# A minibinder for a Pseudomonas acetyltransferase

Our target was ribosomal-protein-alanine N-acetyltransferase from Pseudomonas.

Here was its sequence: MSLSVPLQHPPRFAVNEAVELIDLTLADPAAVADYYRRNRQHLALSMPRRSDAFFTLAQWQGQAAAYRAGGPGLTELRLILKAGPLVIGTVNFSQIVRGGFQACYLGYGLDETWQGLGLMRSAVRLGRDFVIEELGLNRIMANHLPENARSAHLLDSLGFEREGLARRYLQIDGVWRDHVLTSYVRPSPEEP

And here was the starting binder: EPFSVETAKKLLKMMEKIAERGKPSIEMMEAILEEMEKMDTKDPELLEMYKKFKKAYEEFKKK

The two are predicted to dock like this:
């Protein structure tokens, strides 16, 4: 297993000619705050509650500064999906742990009006490959609400496999919700 | 980095697809218009696409 190394350059990927996936250090904090404000109700269906401060420019200036100081790619990799000046989504790899674990968690969200264009599947694939190939992780865990068919389909199409059910995994809108546990494991060379 | 003519054309085409399937926010349309106006492009096709998008924005805003 390779040793962890700091990223030398903030990652930036072309999803298509108009849409990019970029490291949070490259994103406009105002555009990030605007994304969360525009999607507050939509995202609340699948994410824990956030205070009003979460949706402010000041919050996202602070979040970006803390992320930069913490060393992007060391304990988390926070990617922003943008279409021109608009932030339209996020792809976050969190709780990166090395040593004998070599794994992390994946969370993502997409602007409600940008659904159904294949953008998030492409973005998650790019981030997945980067985390496995460039960061050298062995495994990525992604969990979703049992009724979230969009996430179930997306994760399945990217090679994530169900591993179980986490009882009362997250509190969403005041209710502890079960989640389906899935993971993507780095393909191993087969030995005869 | 640079907001290229080709990137702008692609973005406006994607916004057209989004509008056909639902309604984009006024804030999203305004952000795109602001960036397009900064480009000050002379590309005839992009100028036509910009004018069409701006007209749609003005009509949508009045609803």
């Amino acid at each position: 297993m390779s040793l962890s190394v700091p990223l030398q350059h903030p990652p930036r990927f072309a999803v298509n000619e108009a849409v990019e996936l970029i490291d949070l250090t490259l994103a406009d904090p105002a555009a990030v705050a605007d994304y969360y404000r525009r999607n507050r109700q939509h995202l609340a269906l699948s994410m824990p509650r956030r205070s009003d401060a979460f949706f402010t420019l000041a919050q996202w200036q602070g979040q970006a500064a803390a992320y930069r100081a913490g060393g992007p790619g060391l304990t988390e990799l926070r990617l922003i999906l943008k279409a021109g000046p608009l932030v339209i989504g996020t792809v976050n790899f969190s709780q990166i742990v090395r040593g004998g674990f070599q794994a992390c968690y994946l969370g993502y969200g997409l602007d409600e009006t940008w659904q159904g264009l294949g953008l998030m599947r492409s973005a998650v694939r790019l981030g997945r490959d980067f985390v496995i190939e460039e960061l050298g992780l062995n495994r990525i865990m992604a969990n979703h609400l049992p009724e979230n068919a969009r996430s179930a389909h997306l994760l399945d199409s990217l090679g994530f496999e169900r591993e179980g059910l986490a009882r009362r995994y997250l509190q969403i809108d005041g209710v502890w919700r079960d989640h389906v546990l899935t993971s993507y494991v780095r393909p191993s060379p087969e030995e005869p | 980095e640079p907001f290229s003519v080709e990137t702008a054309k692609k973005l406006l085409k994607m916004m057209e697809k989004i509008a056909e399937r639902g309604k984009p926010s006024i804030e999203m349309m305004e952000a795109i218009l602001e960036e397009m106006e900064k480009m000050d492009t002379k590309d005839p096709e992009l100028l036509e696409m910009y004018k069409k998008f701006k007209k749609a924005y003005e009509e949508f805003k009045k609803k």

Every structure and every change in binding came from computational prediction, and none was measured.

## The end of helix 1

With R21Y+A31L+I32L in the binder, predicted binding came out far weaker than for the starting design, our first parent sequence. Binder R21 had hydrogen-bonded to the backbone of target Q115, while on helix 2, A31 had grazed target P85 and L86, and I32 had rested on L86. The mutant could not be placed reliably, so we could not tell which mutation did the damage.

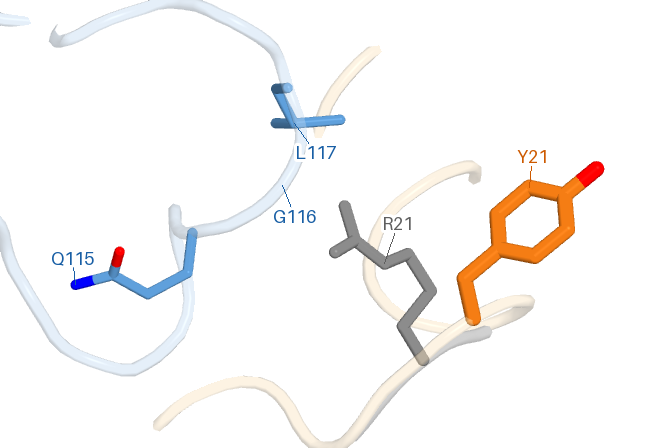
Binder R21Y is shown beside target Q115, G116 and L117, with the old side chain gray, the new one orange and the target residues blue. Each close-up shows one of several predicted models, with close polar atoms joined by dashes; the text counts only contacts that most of the models share.

Once R21E was made, the modelled interaction was strengthened, and this became the parent sequence. The glutamate itself held no lasting contact. Instead, binder S25 gained hydrogen bonds to target T113, binder L11 moved from target A83 to W114, and binder T7 and K10 lost contacts with target E17 and A18. Perhaps replacing the arginine let the binder settle differently.

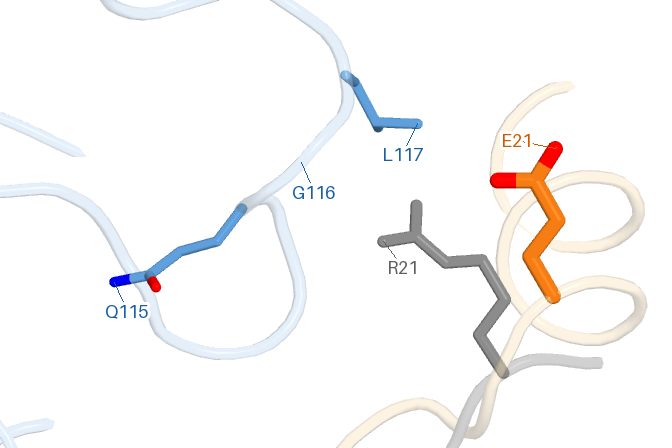
Binder R21E appears with target Q115, G116 and L117.

## Helix 2 and the binder's loops

A note on E21K+M28T: predicted binding went down sharply. Binder K21 gained a hydrogen bond to the backbone of target G116. On helix 2, T28 kept methionine's partners, target T113 and W114, and added a hydrogen bond to target D111, while binder E35 lost target L86. Notice that new hydrogen bonds did not guarantee a better design.

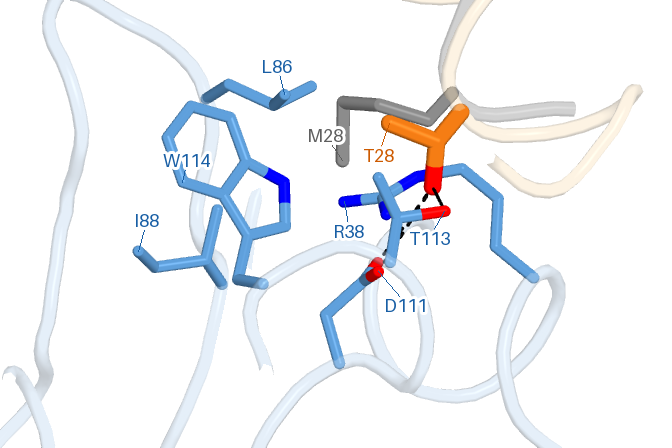
Binder M28T is shown among target R38, D111, T113 and W114.

The short version for M15S+M28H was likely much worse binding. Both binder methionines had lain against target T113 and W114, and no trustworthy pose emerged without them. Polar replacements plausibly covered the tryptophan's broad ring less well, though their separate effects were unknown.

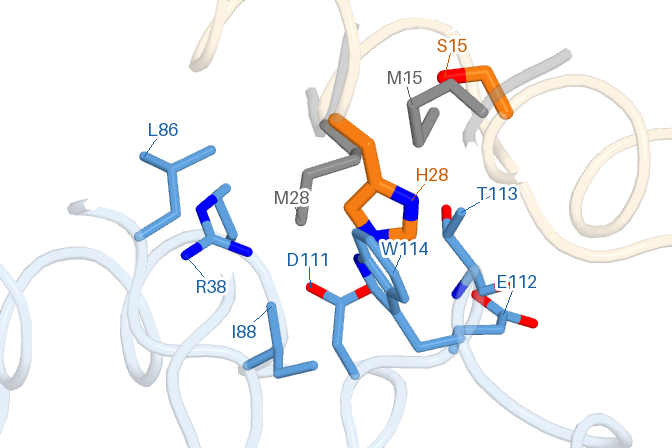
Binder M15S+M28H is laid onto the earlier pose, near target L86, T113 and W114.

When F3Y was introduced, the predicted verdict for binding was severe impairment. F3, in the binder's opening loop, had sat against target G84 and P85. Tyrosine added only a hydroxyl, yet the binder's placement became uncertain. That spot may have offered the hydroxyl neither room nor a partner.

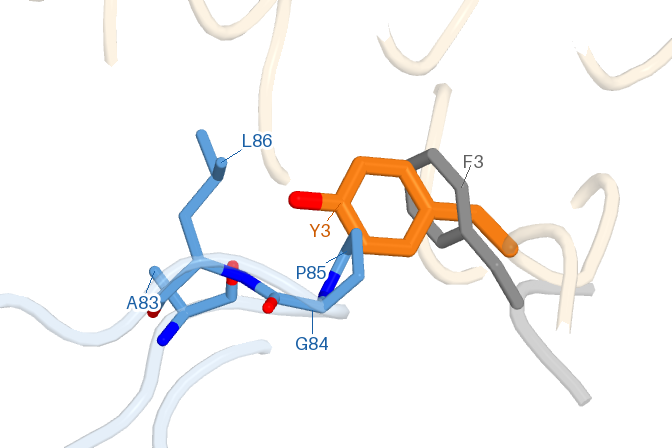
Binder F3Y is overlaid on the earlier pose, beside target G84 and P85.

With M28T alone, computed binding came out far weaker than for the parent sequence. Binder M28 had packed against target T113 and W114, whereas the threonine version found no dependable pose. This isolated position 28, and suggested that a short, branched, polar side chain could not replace methionine's flexible, nonpolar reach.

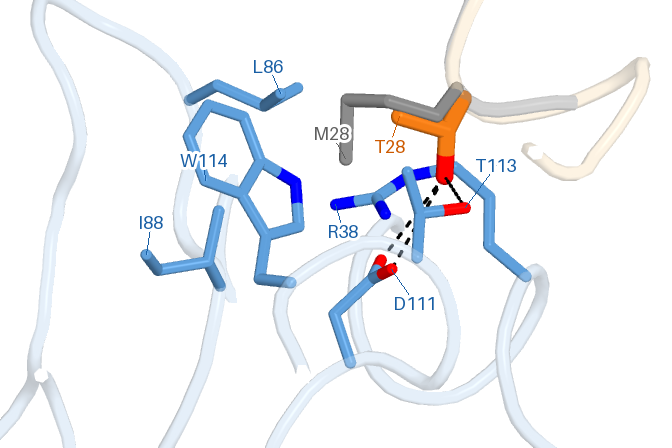
Binder M28T appears with target L86, I88, T113 and W114.

Once K23N was made, the predicted interaction was undermined. In the loop between the binder's helices, neither lysine nor asparagine touched the target consistently, so the contacts did not explain this result.

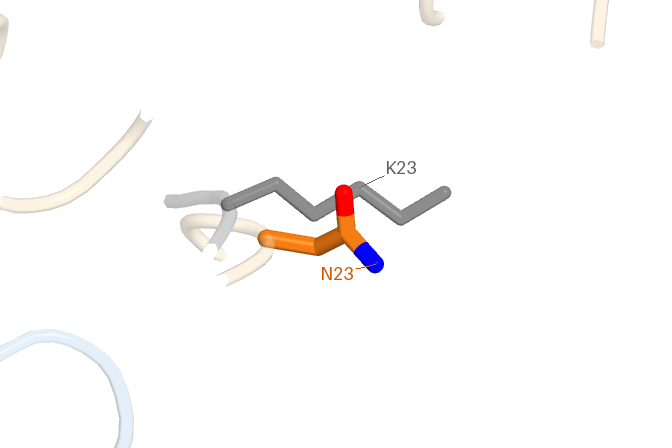
Binder K23N is shown with no target residue near enough to draw.

## The N-terminus and the helix faces

As for E1R+A31G, predicted binding went down a long way. Binder E1 had brushed target R12, and binder A31 had leaned on target L86. We had no reliable new pose to inspect, but arginine might have repelled R12, and glycine might have both removed packing and loosened helix 2.

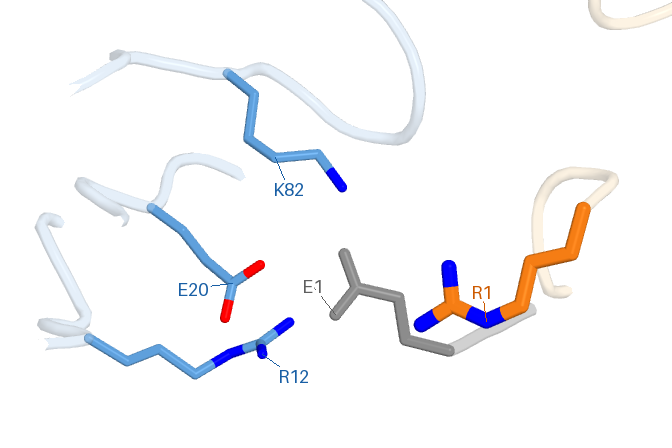
Binder E1R is laid onto the earlier pose, near target R12, E20 and K82.

For E1V+E27D+I32Q, the short version was likely far worse binding. Binder E27 had packed against target R38, while binder E1 and I32 had only skimmed target R12 and L86, respectively. The new complex was too uncertain to read. Shortening position 27 or putting an amide beside a leucine could each have contributed.

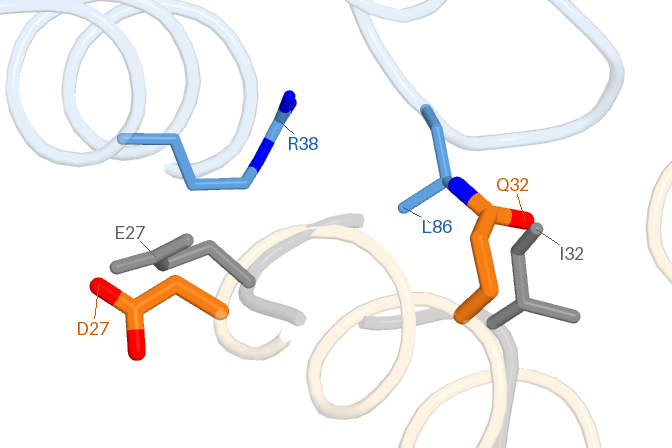
Binder E27D+I32Q is overlaid on the earlier pose, with target R38 and L86.

When L11Y+M14Q+E27Y was introduced, the computed verdict was a large impairment. Binder L11 and M14 had both covered target W114, with M14 also reaching target V19, and binder E27 had met target R38. No convincing pose remained. Extra bulk at 11 or 27 and polarity at 14 were all possible causes.

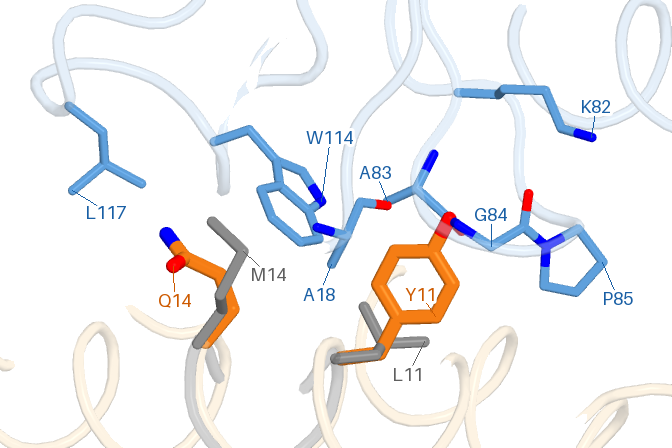
Binder L11Y+M14Q is laid onto the earlier pose, among target A18, A83 and W114.

With E1L+E35I, modelled binding came out much weaker than for the parent sequence. Binder E1 had made glancing contact with target R12, and binder E35 had lain across target P85 and L86. The mutant's position could not be established. Although that proline and leucine were nonpolar, making this pair of binder residues greasier did not help.

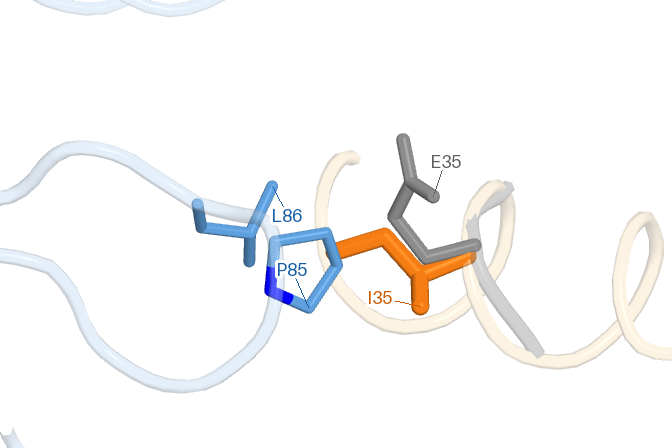
Binder E35I is superimposed on the earlier pose, beside target P85 and L86.

## Helix 1 and the connecting loop

Once T7E+E21K was made, the predicted interaction was strengthened, giving us a new parent sequence. Binder T7 had grazed target G84, whereas E7 sat near the like charge of target E20. Position 21 went from no lasting contact to a light touch on target G116 and L117. Neither change obviously explained the gain. Binder K10 and M14 both picked up target A18, however, so the benefit may have been indirect.

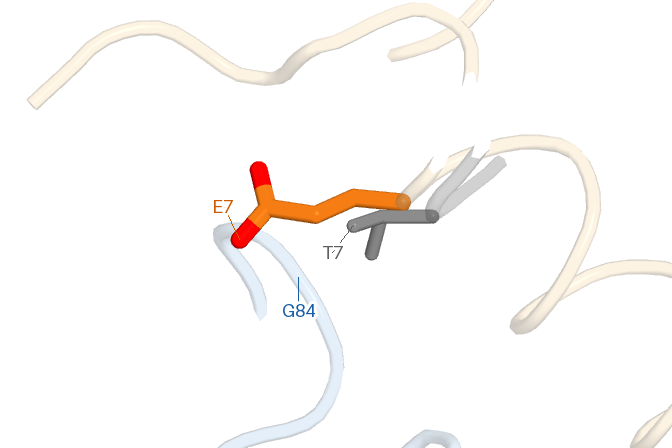
Binder T7E appears beside target G84.

A note on E1Q+F3V+K17L: expected binding went down. In this parent sequence, binder E1 had formed a salt bridge with target R12, and binder K17 another with target E17. Both vanished with the charges. The smaller V3 kept target P85 but lost G84, and binder M15 came off target W114. Any of these losses could have mattered.

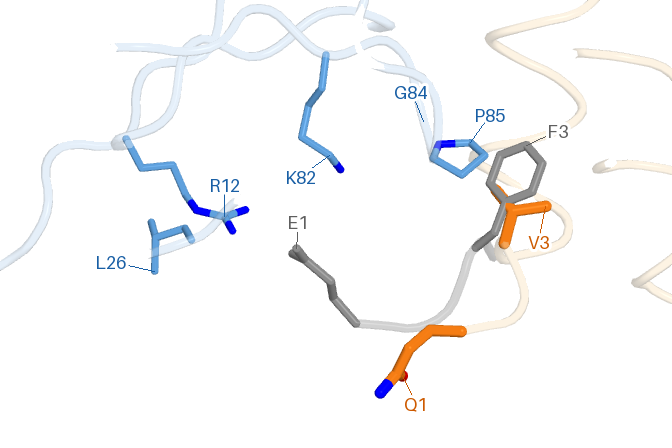
Binder E1Q+F3V is shown with target R12, G84 and P85.

The short version for K10L+K17Q+S25R was likely much worse binding. Binder L10 extended lysine's packing from target A18 to N16 and E17, but binder Q17 traded the salt bridge for contact with target L117. Binder R25 turned to target R38, giving up serine's hydrogen bonds to target T113, and binder L11 slipped from target W114 to A83. The new contacts apparently failed to repay those lost.

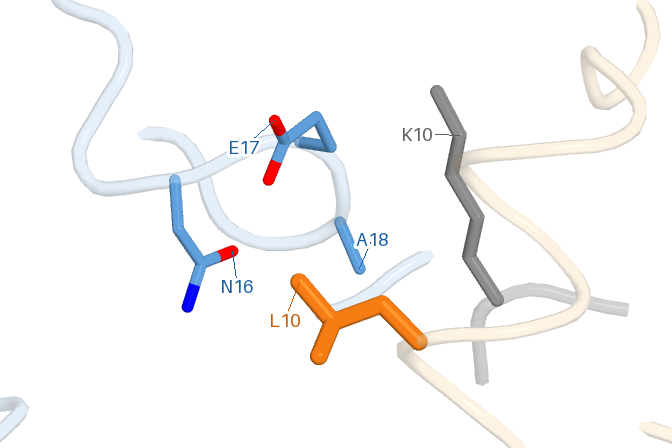
Binder K10L appears alongside target N16, E17 and A18.

When K10R+S25K was introduced, the predicted verdict was essentially no change, and the parent sequence stayed. Binder R10 kept target A18 and added a hydrogen bond to the backbone of target E17. Binder K25 lost serine's side-chain bond to target T113, kept the backbone one, and formed a salt bridge with target E112. Binder M15 lost target W114, so gains and losses may have cancelled.

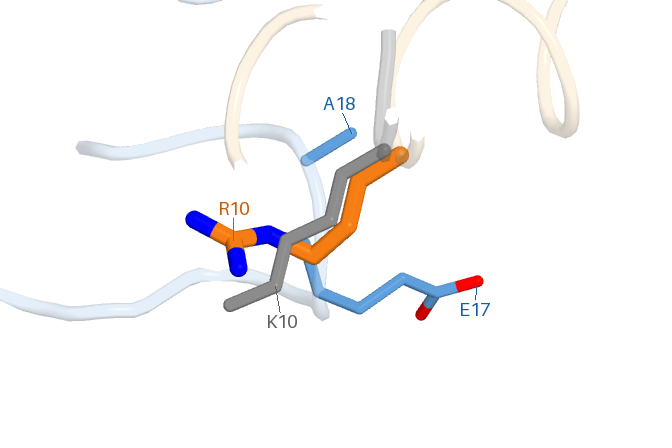
Binder K10R is shown next to target E17 and A18.

## Around target W114 and R38

With L11I+S25K+E27S, predicted binding came out stronger than for the parent sequence, and all three mutations were carried forward. Where binder L11 had touched target W114, I11 also reached target A18 and A83, suggesting that its branching suited this nonpolar patch. Binder K25 again paired with target E112, and binder S27 kept glutamate's contact with target R38. Binder M14, M15 and M28 gained target L119, T113 and R38, respectively, although binder E1 lost its salt bridge. No single mutation could take the credit.

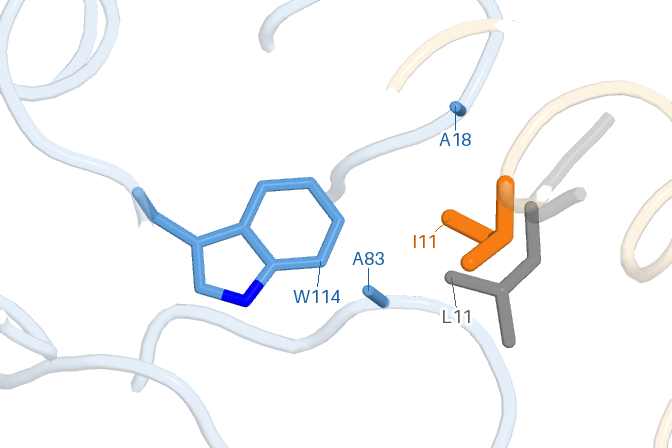
Binder L11I appears among target A18, A83 and W114.

Once M28T was made in this new parent sequence, the modelled interaction was badly undermined. Binder T28 kept target T113 and W114 and hydrogen-bonded to target D111, but it no longer reached target R38, and binder K25 lost its salt bridge with target E112. Again, a polar bond seemed a poor exchange for methionine's packing.

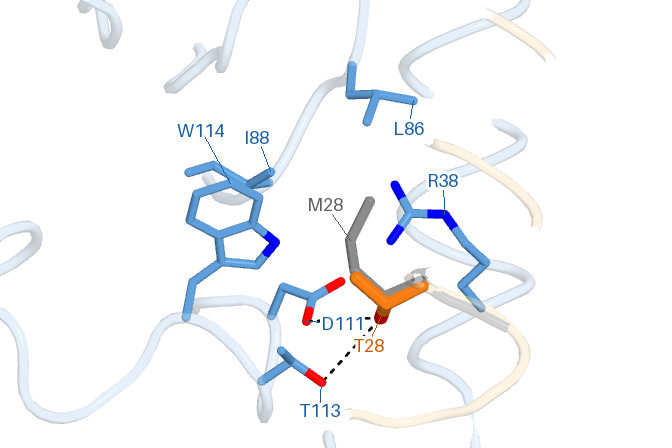
Binder M28T is drawn with target R38, D111, T113 and W114.

## The interface as a whole

The best design carried T7E+L11I+R21K+S25K+E27S, and it was predicted to bind far better than the start.

Here was its sequence: EPFSVEEAKKILKMMEKIAEKGKPKISMMEAILEEMEKMDTKDPELLEMYKKFKKAYEEFKKK

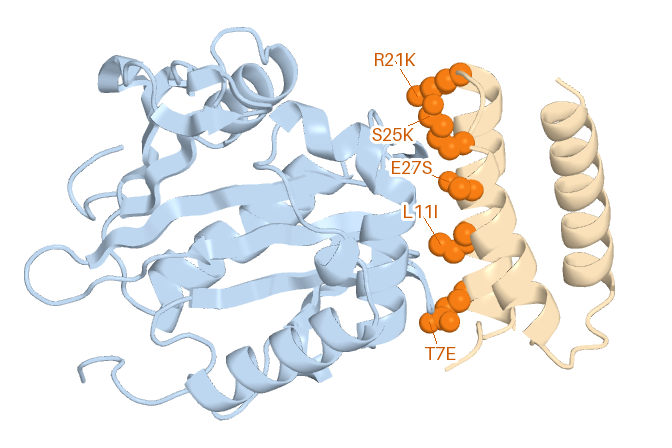
The whole final complex is shown with the target pale blue, the binder pale orange and the side chains that differ from the start as orange spheres.

So what did this target want? The predictions favored a nonpolar face around target T113 and W114, built from binder I11, M14, M15, I18 and M28. The clearest case was the long, flexible methionine at 28, since every design that replaced it fared far worse. Nearby, they favored phenylalanine at binder position 3 against target G84 and P85, with binder I32 and E35 covering target L86.

At the edges, the favored design used binder K10 to reach the backbone of target E17, a small serine at 27 against target R38, and binder K25 to pair with target E112 while holding a backbone hydrogen bond to target T113. Those positions only ever changed in combination, so their individual worth was less certain.

The predictions argued against threonine at binder position 28, tyrosine at 3 and, for reasons unexplained, asparagine at 23. More tentatively, they disfavored polar replacements for binder M14 and M15 and the loss of binder K17. Above all, they favored keeping the nonpolar packing around target W114 intact, even when a new hydrogen bond was on offer.